# Reshaping a nanobody against ribosomal protein L7ae

The starting design is a 122-residue nanobody that lays its CDR3 loop along a strand of its target, the 50S ribosomal protein L7ae from Tumebacillus, while CDR2 rests against a helix. All structures and outcomes here come from computation, and none has been measured.

Target: MNDGRIYNLLGLAMRAGALTAGNDACMSSVRSGKAALAVIASDTGGNAKKKYADKCKHYGVPLVELGTKDSLGHAVGKAQNAILVLTDRGFAHRILQLTGENIGGEAH

Starting nanobody: EVQLQASGGGLVQAGGSLRLSCAASGSIDSIFYMAWYRQSPGKERELVAKSVFRFVDYADSVKGRFTISNDAAKNTVDLQMNSLKPEDTAVYYCNAIESDGLYLSSKSRDVWGQGTQVTVSS

The two are predicted to dock like this:
Amino acid sequence: MNDGRIYNLLGLAMRAGALTAGNDACMSSVRSGKAALAVIASDTGGNAKKKYADKCKHYGVPLVELGTKDSLGHAVGKAQNAILVLTDRGFAHRILQLTGENIGGEAH
Amino acid sequence: EVQLQASGGGLVQAGGSLRLSCAASGSIDSIFYMAWYRQSPGKERELVAKSVFRFVDYADSVKGRFTISNDAAKNTVDLQMNSLKPEDTAVYYCNAIESDGLYLSSKSRDVWGQGTQVTVSS
């Protein structure tokens, strides 16, 4: 189930200049320390997921899996998009909080 | 599999302090999401403090009195409780989300530890 609040925040972050999209730009943000949070579509290929998981772990960047390439693309004004990076800590904080609320299938 | 153990509870007079510790065992690389909950008899379990990555949030009833902190060397998350009130009497539980390093997917699941009793006498 998509969480409309998260997608609204992604759109706001894009308009505020606090979101990076695209493989090369996102990887650069992770390596340079600008990335506060990486978001990867659930239907992204396993090799790409492993690549981002390894890089995010190495550089200390949290990575959350949510949505699809279509839904992430739509949220940021594109047809599709597999990977996004939030460069603003405020947006990253809000998205991480909401992601934790959605994952806790056994929390309650 | 990750297991959690909360410790540090006890009996304390109102106005006193206690420090709770939640230790994770098993195969985790880092503490990504940790929370403290409490439950008094006959009441629902309520959130006390939550740490997601490095962001921390508190219930209004404990703000300014409780502080959550991480000890990465010990792989623990602690809850420092100051200015304790009889209303803080409860069993305190720690909760974590099992993750693959800093990677939090829809397949991640939460884990609960056994509680530790905190009793605040007036």

Numbering runs sequentially along each chain, without an antibody scheme. Nanobody residues 102 to 105 follow target Leu63, Val64 and Glu65, while nanobody Phe32, Val52 and Phe55 gather around target Leu96. Each mutant is made from the current lead, the best design so far.

## Aspartate 29 to glycine, arginine 54 to asparagine, serine 108 to phenylalanine

Nanobody Asp29 has no steady contact, Arg54 sits near the like-charged target Arg89, and Ser108 grazes target Ile103. Gain, loss, or wash?

Prediction: A large loss. The mutant has no reliable pose, so contacts cannot show which replacement is responsible.

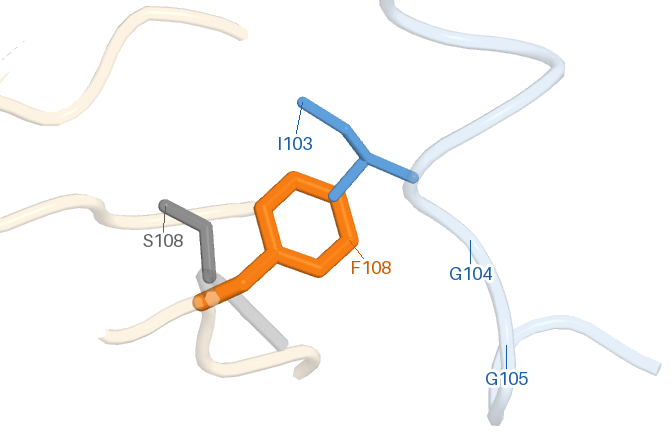
Serine 108 to phenylalanine, overlaid on the earlier pose near target Ile103, with the old side chain gray, the new one orange and target residues blue. These views use one predicted model apiece and draw its polar contacts as dashes; the text follows the consensus of the predictions, so the two can differ.

## Isoleucine 97 to methionine, serine 105 to asparagine

In CDR3, Ile97 touches target Gly100 and Ile103, and Ser105 meets target Glu65. Is this mutant a worse binder?

Prediction: No, it is better, and becomes the current lead. Asn105 still meets Glu65, while Met97 has no steady partner. The benefit may be indirect, since nanobody Phe53 and Asp57 gain packing.

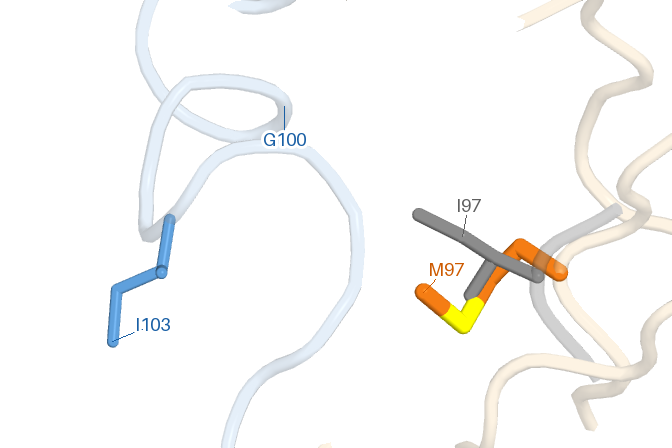
Isoleucine 97 to methionine, beside target Gly100 and Ile103.

## Tyrosine 33 to phenylalanine, leucine 104 to glutamate

Nanobody Tyr33 grazes target Gly100. Leu104 rests on target Val64 and forms backbone hydrogen bonds with Leu63 and Glu65. Would this mutant lose grip?

Prediction: Yes, badly, and no convincing pose emerges. Putting a charge against hydrophobic Val64 is a plausible cause, though neither replacement is tested alone.

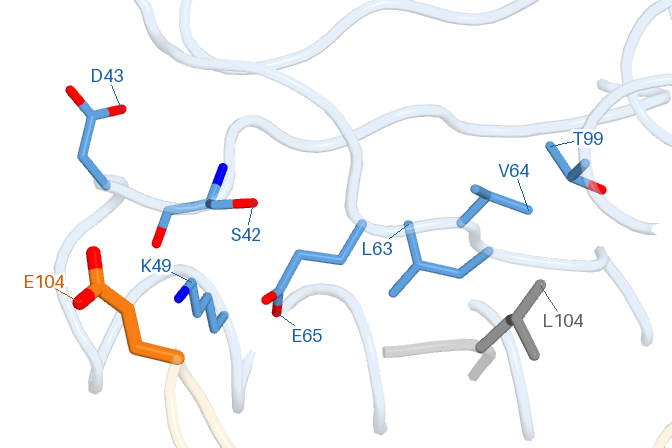
Leucine 104 to glutamate, overlaid on the earlier pose near target Leu63, Val64 and Glu65.

## Tyrosine 33 to asparagine, arginine 54 to glutamate, aspartate 110 to asparagine

Nanobody Tyr33 and Asp110 brush target Gly100 and Gly105 respectively, and Arg54 faces target Arg89. Does this mutant at least match the current lead?

Prediction: Yes, it surpasses it, and all three replacements carry forward. Glu54 forms a salt bridge with Arg89, while Asn33 and Asn110 make little contact. Turning repulsion into attraction is a likely explanation, but that change is not isolated.

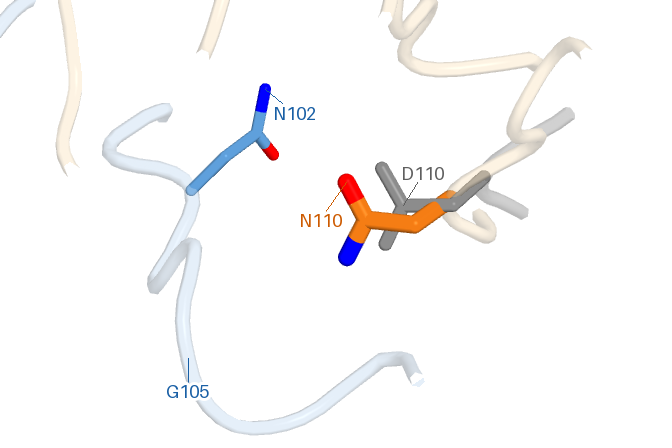
Aspartate 110 to asparagine, near target Asn102 and Gly105.

## Phenylalanine 55 to isoleucine

In CDR2, Phe55 lies across target Arg89, Ala92, His93 and Leu96. Is isoleucine a gain, a loss, or a wash?

Prediction: A large loss, with no dependable pose. Isoleucine is hydrophobic too, but its smaller, branched shape probably cannot cover the helix as a flat ring does.

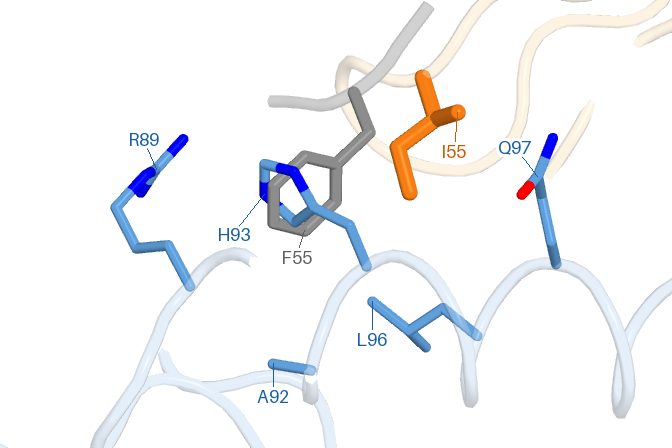
Phenylalanine 55 to isoleucine, with target Arg89, Ala92, His93 and Leu96.

## Aspartate 57 to serine, leucine 102 to glycine

Nanobody Asp57 hydrogen-bonds to target His93 and Gln97. Leu102 touches target Gly60 and pairs its backbone with Leu63. Does binding suffer?

Prediction: Yes, greatly. The pose shifts, Ser57 has no steady contact, Gly102 only brushes Leu63, and nanobody Phe55 leaves target Leu96. Serine may be too short to bridge the helix residues, although either replacement could contribute.

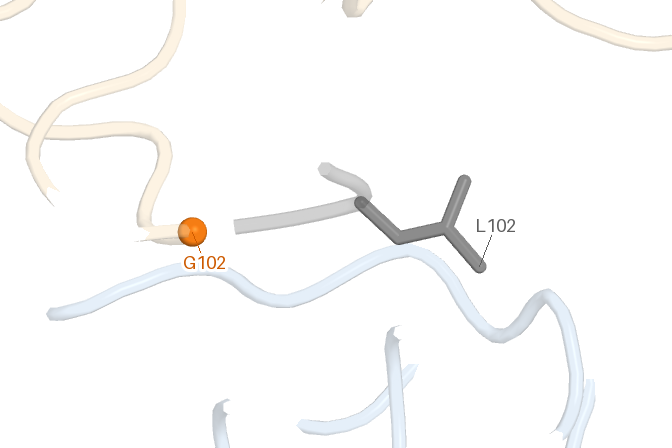
Leucine 102 to glycine, with the old nanobody overlaid on the new pose.

## Phenylalanine 53 to tryptophan, asparagine 110 to valine

Nanobody Phe53 sits against Gly60 and Pro62 in a target loop, while Asn110 has no steady partner. Would the grip loosen?

Prediction: Yes, it would. Trp53 keeps Pro62 but loses Gly60, and Val110 picks up target Ile103. The larger ring may fit the loop less well, but the two effects cannot be separated.

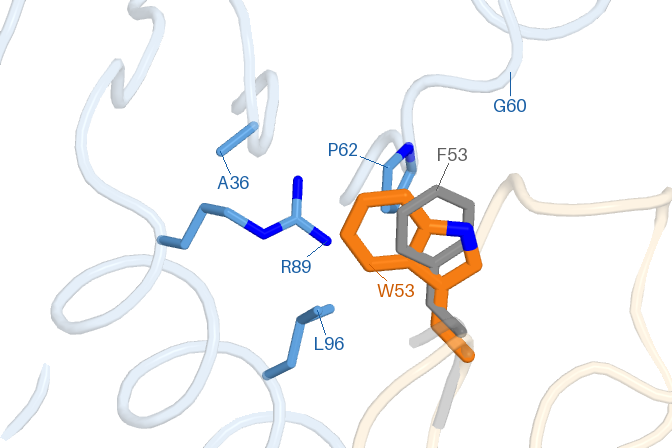
Phenylalanine 53 to tryptophan, near target Gly60 and Pro62.

## Leucine 104 to tyrosine

Nanobody Leu104 pairs with the backbone of target Leu63 and Glu65 and nestles against Val64 and Thr99. Is tyrosine at least as good?

Prediction: No, it falls short. Tyr104 keeps the Glu65 bond and touches target Ile103, but gives up Leu63, Val64 and Thr99. Its bulk probably disturbs the strand pairing.

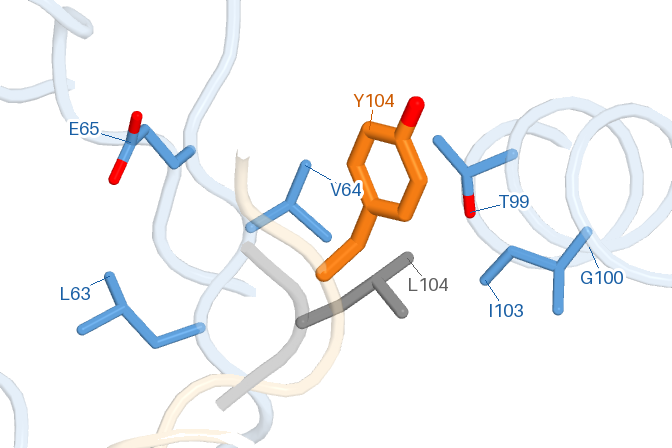
Leucine 104 to tyrosine, among target Leu63, Val64, Glu65, Thr99 and Ile103.

## Phenylalanine 55 to leucine

Nanobody Phe55 spans the target helix from Arg89 to Leu96. A quick check on leucine: gain, loss, or wash?

Prediction: A large loss. Leu55 touches only target His93 and Gln97, and nanobody Asp57 loses its bond to His93. Together with the isoleucine result, this suggests that the site needs the ring's breadth.

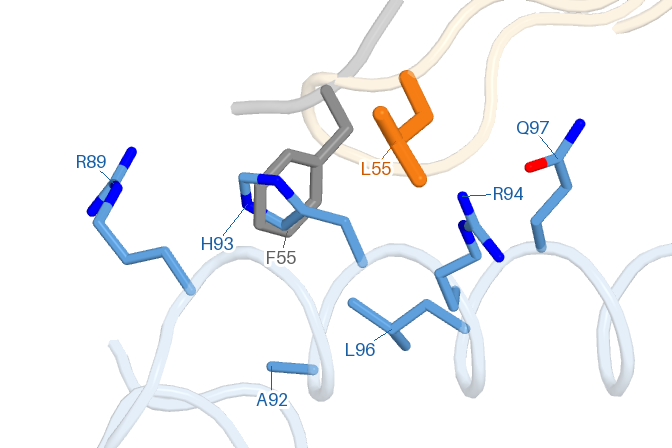
Phenylalanine 55 to leucine, with target Arg89, His93, Leu96 and Gln97.

## Leucine 102 to serine, tyrosine 103 to alanine, asparagine 110 to histidine

In CDR3, Leu102 contacts target Gly60 and Leu63, and Asn110 lacks a steady contact. Tyr103 covers target Ala53, Leu63 and Glu65, hydrogen-bonding to the last. Is this mutant a poorer binder?

Prediction: Yes, far poorer, with no trustworthy pose. Removing the tyrosine ring plausibly costs packing, though the other replacements may share the blame.

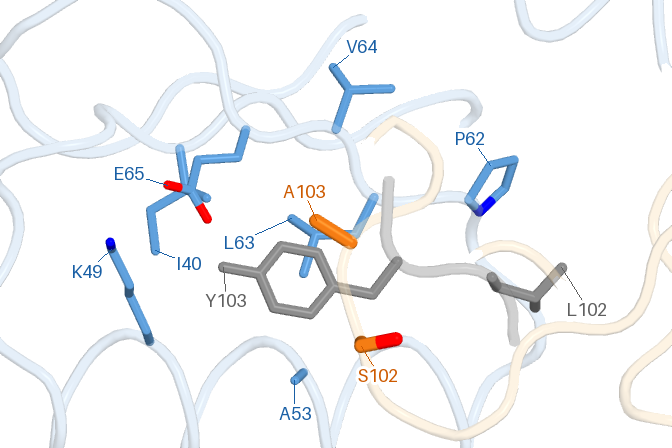
Tyrosine 103 to alanine and leucine 102 to serine, near target Ala53, Leu63 and Glu65.

## Tyrosine 103 to arginine

Nanobody Tyr103 leans on target Ala53 and Leu63 and bonds to Glu65. Would arginine weaken the hold?

Prediction: Yes, it would. Arg103 forms a salt bridge with Glu65 and keeps Leu63, but loses Ala53. The charge pair apparently does not make up for the ring's packing.

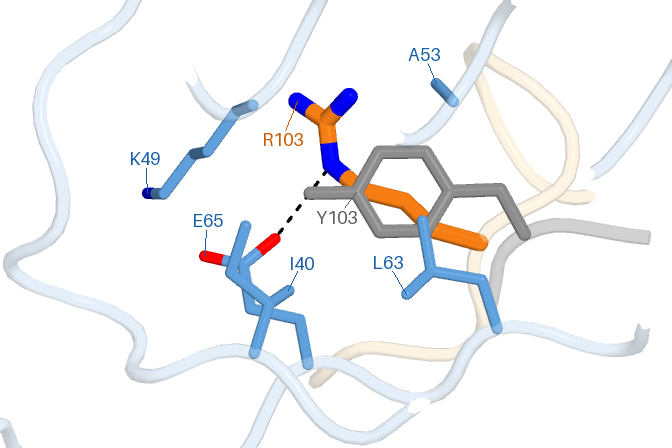
Tyrosine 103 to arginine, with target Ala53, Leu63 and Glu65.

## Phenylalanine 32 to isoleucine, phenylalanine 53 to valine, tyrosine 103 to lysine

Nanobody Phe32 touches target Pro62 and Leu96, Phe53 touches target Gly60 and Pro62, and Tyr103 covers the target strand. Does this mutant measure up to the current lead?

Prediction: No, it falls far short and finds no reliable pose. Losing three aromatic rings probably strips away too much packing, though their separate shares are unknown.

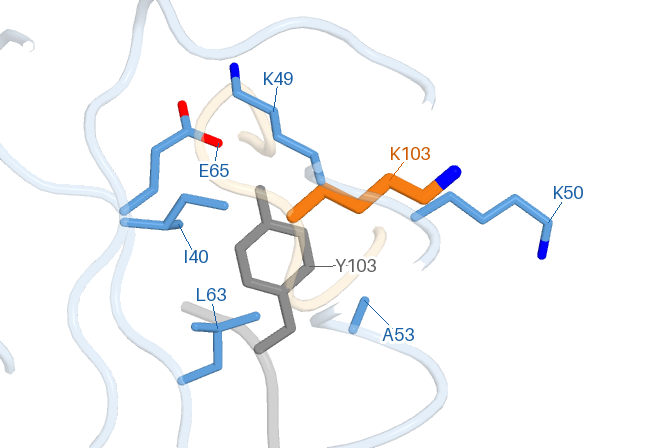
Tyrosine 103 to lysine, overlaid on the earlier pose near target Ala53, Leu63 and Glu65.

## Alanine 35 to arginine, phenylalanine 53 to asparagine, aspartate 57 to leucine

Nanobody Ala35 has no steady contact, Phe53 rests on the target loop, and Asp57 bonds to target His93 and Gln97. Gain, loss, or wash?

Prediction: A large loss, again without a credible pose. A polar group at a packing site and a hydrophobic one at a hydrogen-bonding site both look unfavorable, and the bulky arginine could also matter.

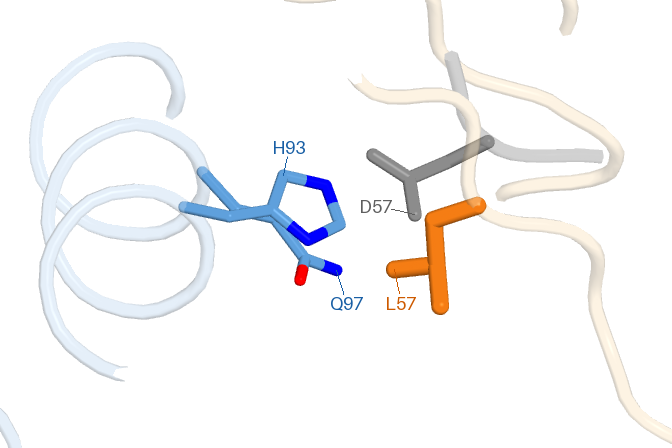
Aspartate 57 to leucine, beside target His93 and Gln97.

## Leucine 102 to glycine

Nanobody Leu102 touches target Gly60 and makes a backbone hydrogen bond with Leu63. Is glycine alone worse for binding?

Prediction: No, it is far better, and becomes the current lead. The pose shifts, Gly102 has no steady contact, and nanobody Phe53 gains target Val61. Nanobody Lys50 and Tyr103 both lose hydrogen bonds, so contacts do not readily explain the gain. Glycine's flexibility may let CDR3 settle more comfortably. The result also casts suspicion on serine 57 in the earlier pairing.

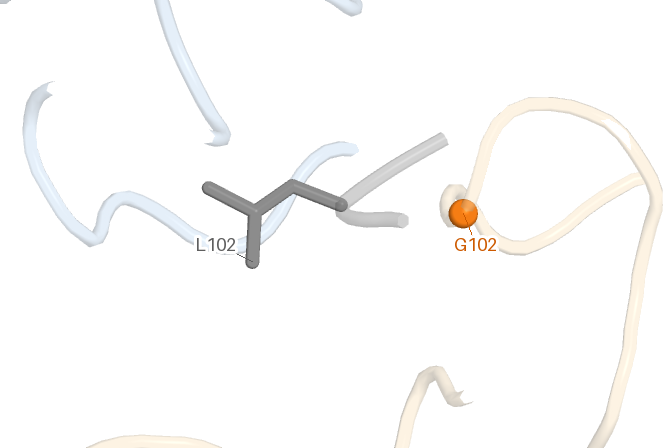
Leucine 102 to glycine, with the old nanobody overlaid on the new pose and no target residue close enough to draw.

## Aspartate 57 to glutamate, tyrosine 103 to isoleucine

Nanobody Asp57 still bonds to target His93 and Gln97, and Tyr103 covers target Ala53, Leu63 and Glu65. Would this mutant lose grip?

Prediction: Yes, its grip would loosen. Glu57 touches Gln97 but makes neither hydrogen bond, perhaps because it is too long. Nanobody Ile103 trades target Ala53 for Lys49 and Val64. Either change could be responsible.

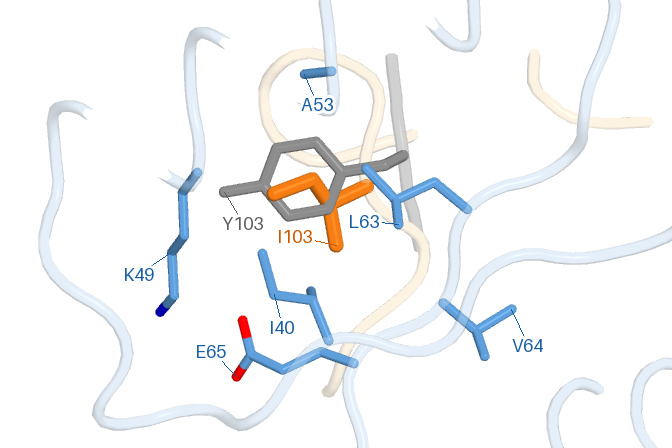
Tyrosine 103 to isoleucine, among target Lys49, Ala53, Leu63, Val64 and Glu65.

## Aspartate 57 to leucine

In CDR2, Asp57 both touches and hydrogen-bonds to target His93 and Gln97. Does leucine clear the bar set by the current lead?

Prediction: No, it falls far short. Leu57 merely grazes Gln97, while nanobody Val52, Phe53 and Phe55 all lose some packing. The aspartate's hydrogen bonds seem to hold CDR2 in place.

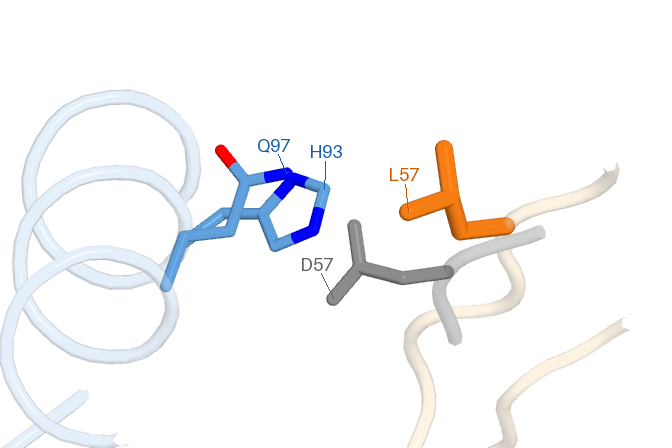
Aspartate 57 to leucine, with target His93 and Gln97.

## What this target wants

The best design is the mutant made by leucine 102 to glycine alone, predicted to be far better than the start. It also inherits Asn33, Glu54, Met97, Asn105 and Asn110.

Final nanobody: EVQLQASGGGLVQAGGSLRLSCAASGSIDSIFNMAWYRQSPGKERELVAKSVFEFVDYADSVKGRFTISNDAAKNTVDLQMNSLKPEDTAVYYCNAMESDGGYLNSKSRNVWGQGTQVTVSS

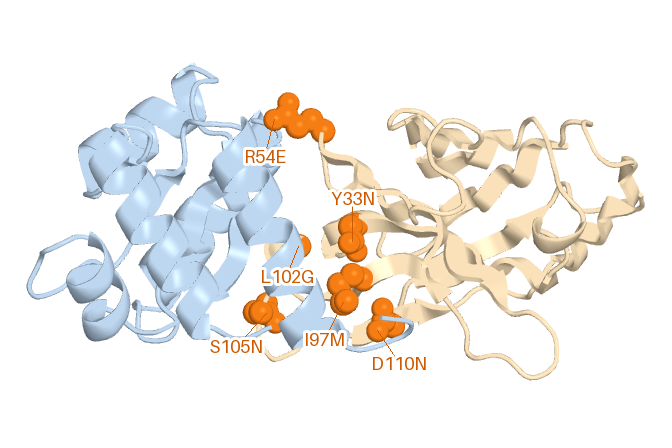
The final complex, with the target pale blue, the nanobody pale orange and side chains that differ from the start as orange spheres.

Against the target helix, the predictions favor an aromatic ring at nanobody position 55 and a short, hydrogen-bonding aspartate at 57. Glutamate at 54 complements target Arg89, and phenylalanines at 32 and 53 cover target Pro62, though evidence for those three comes from combined replacements.

Along the target strand, they favor tyrosine at nanobody position 103 for packing, leucine at 104 for a fit that preserves backbone pairing, and glycine at 102, even at the cost of contacts.

They argue against aliphatic substitutes at 55, leucine at 57, arginine at 103, and extra bulk or, probably, negative charge at 104.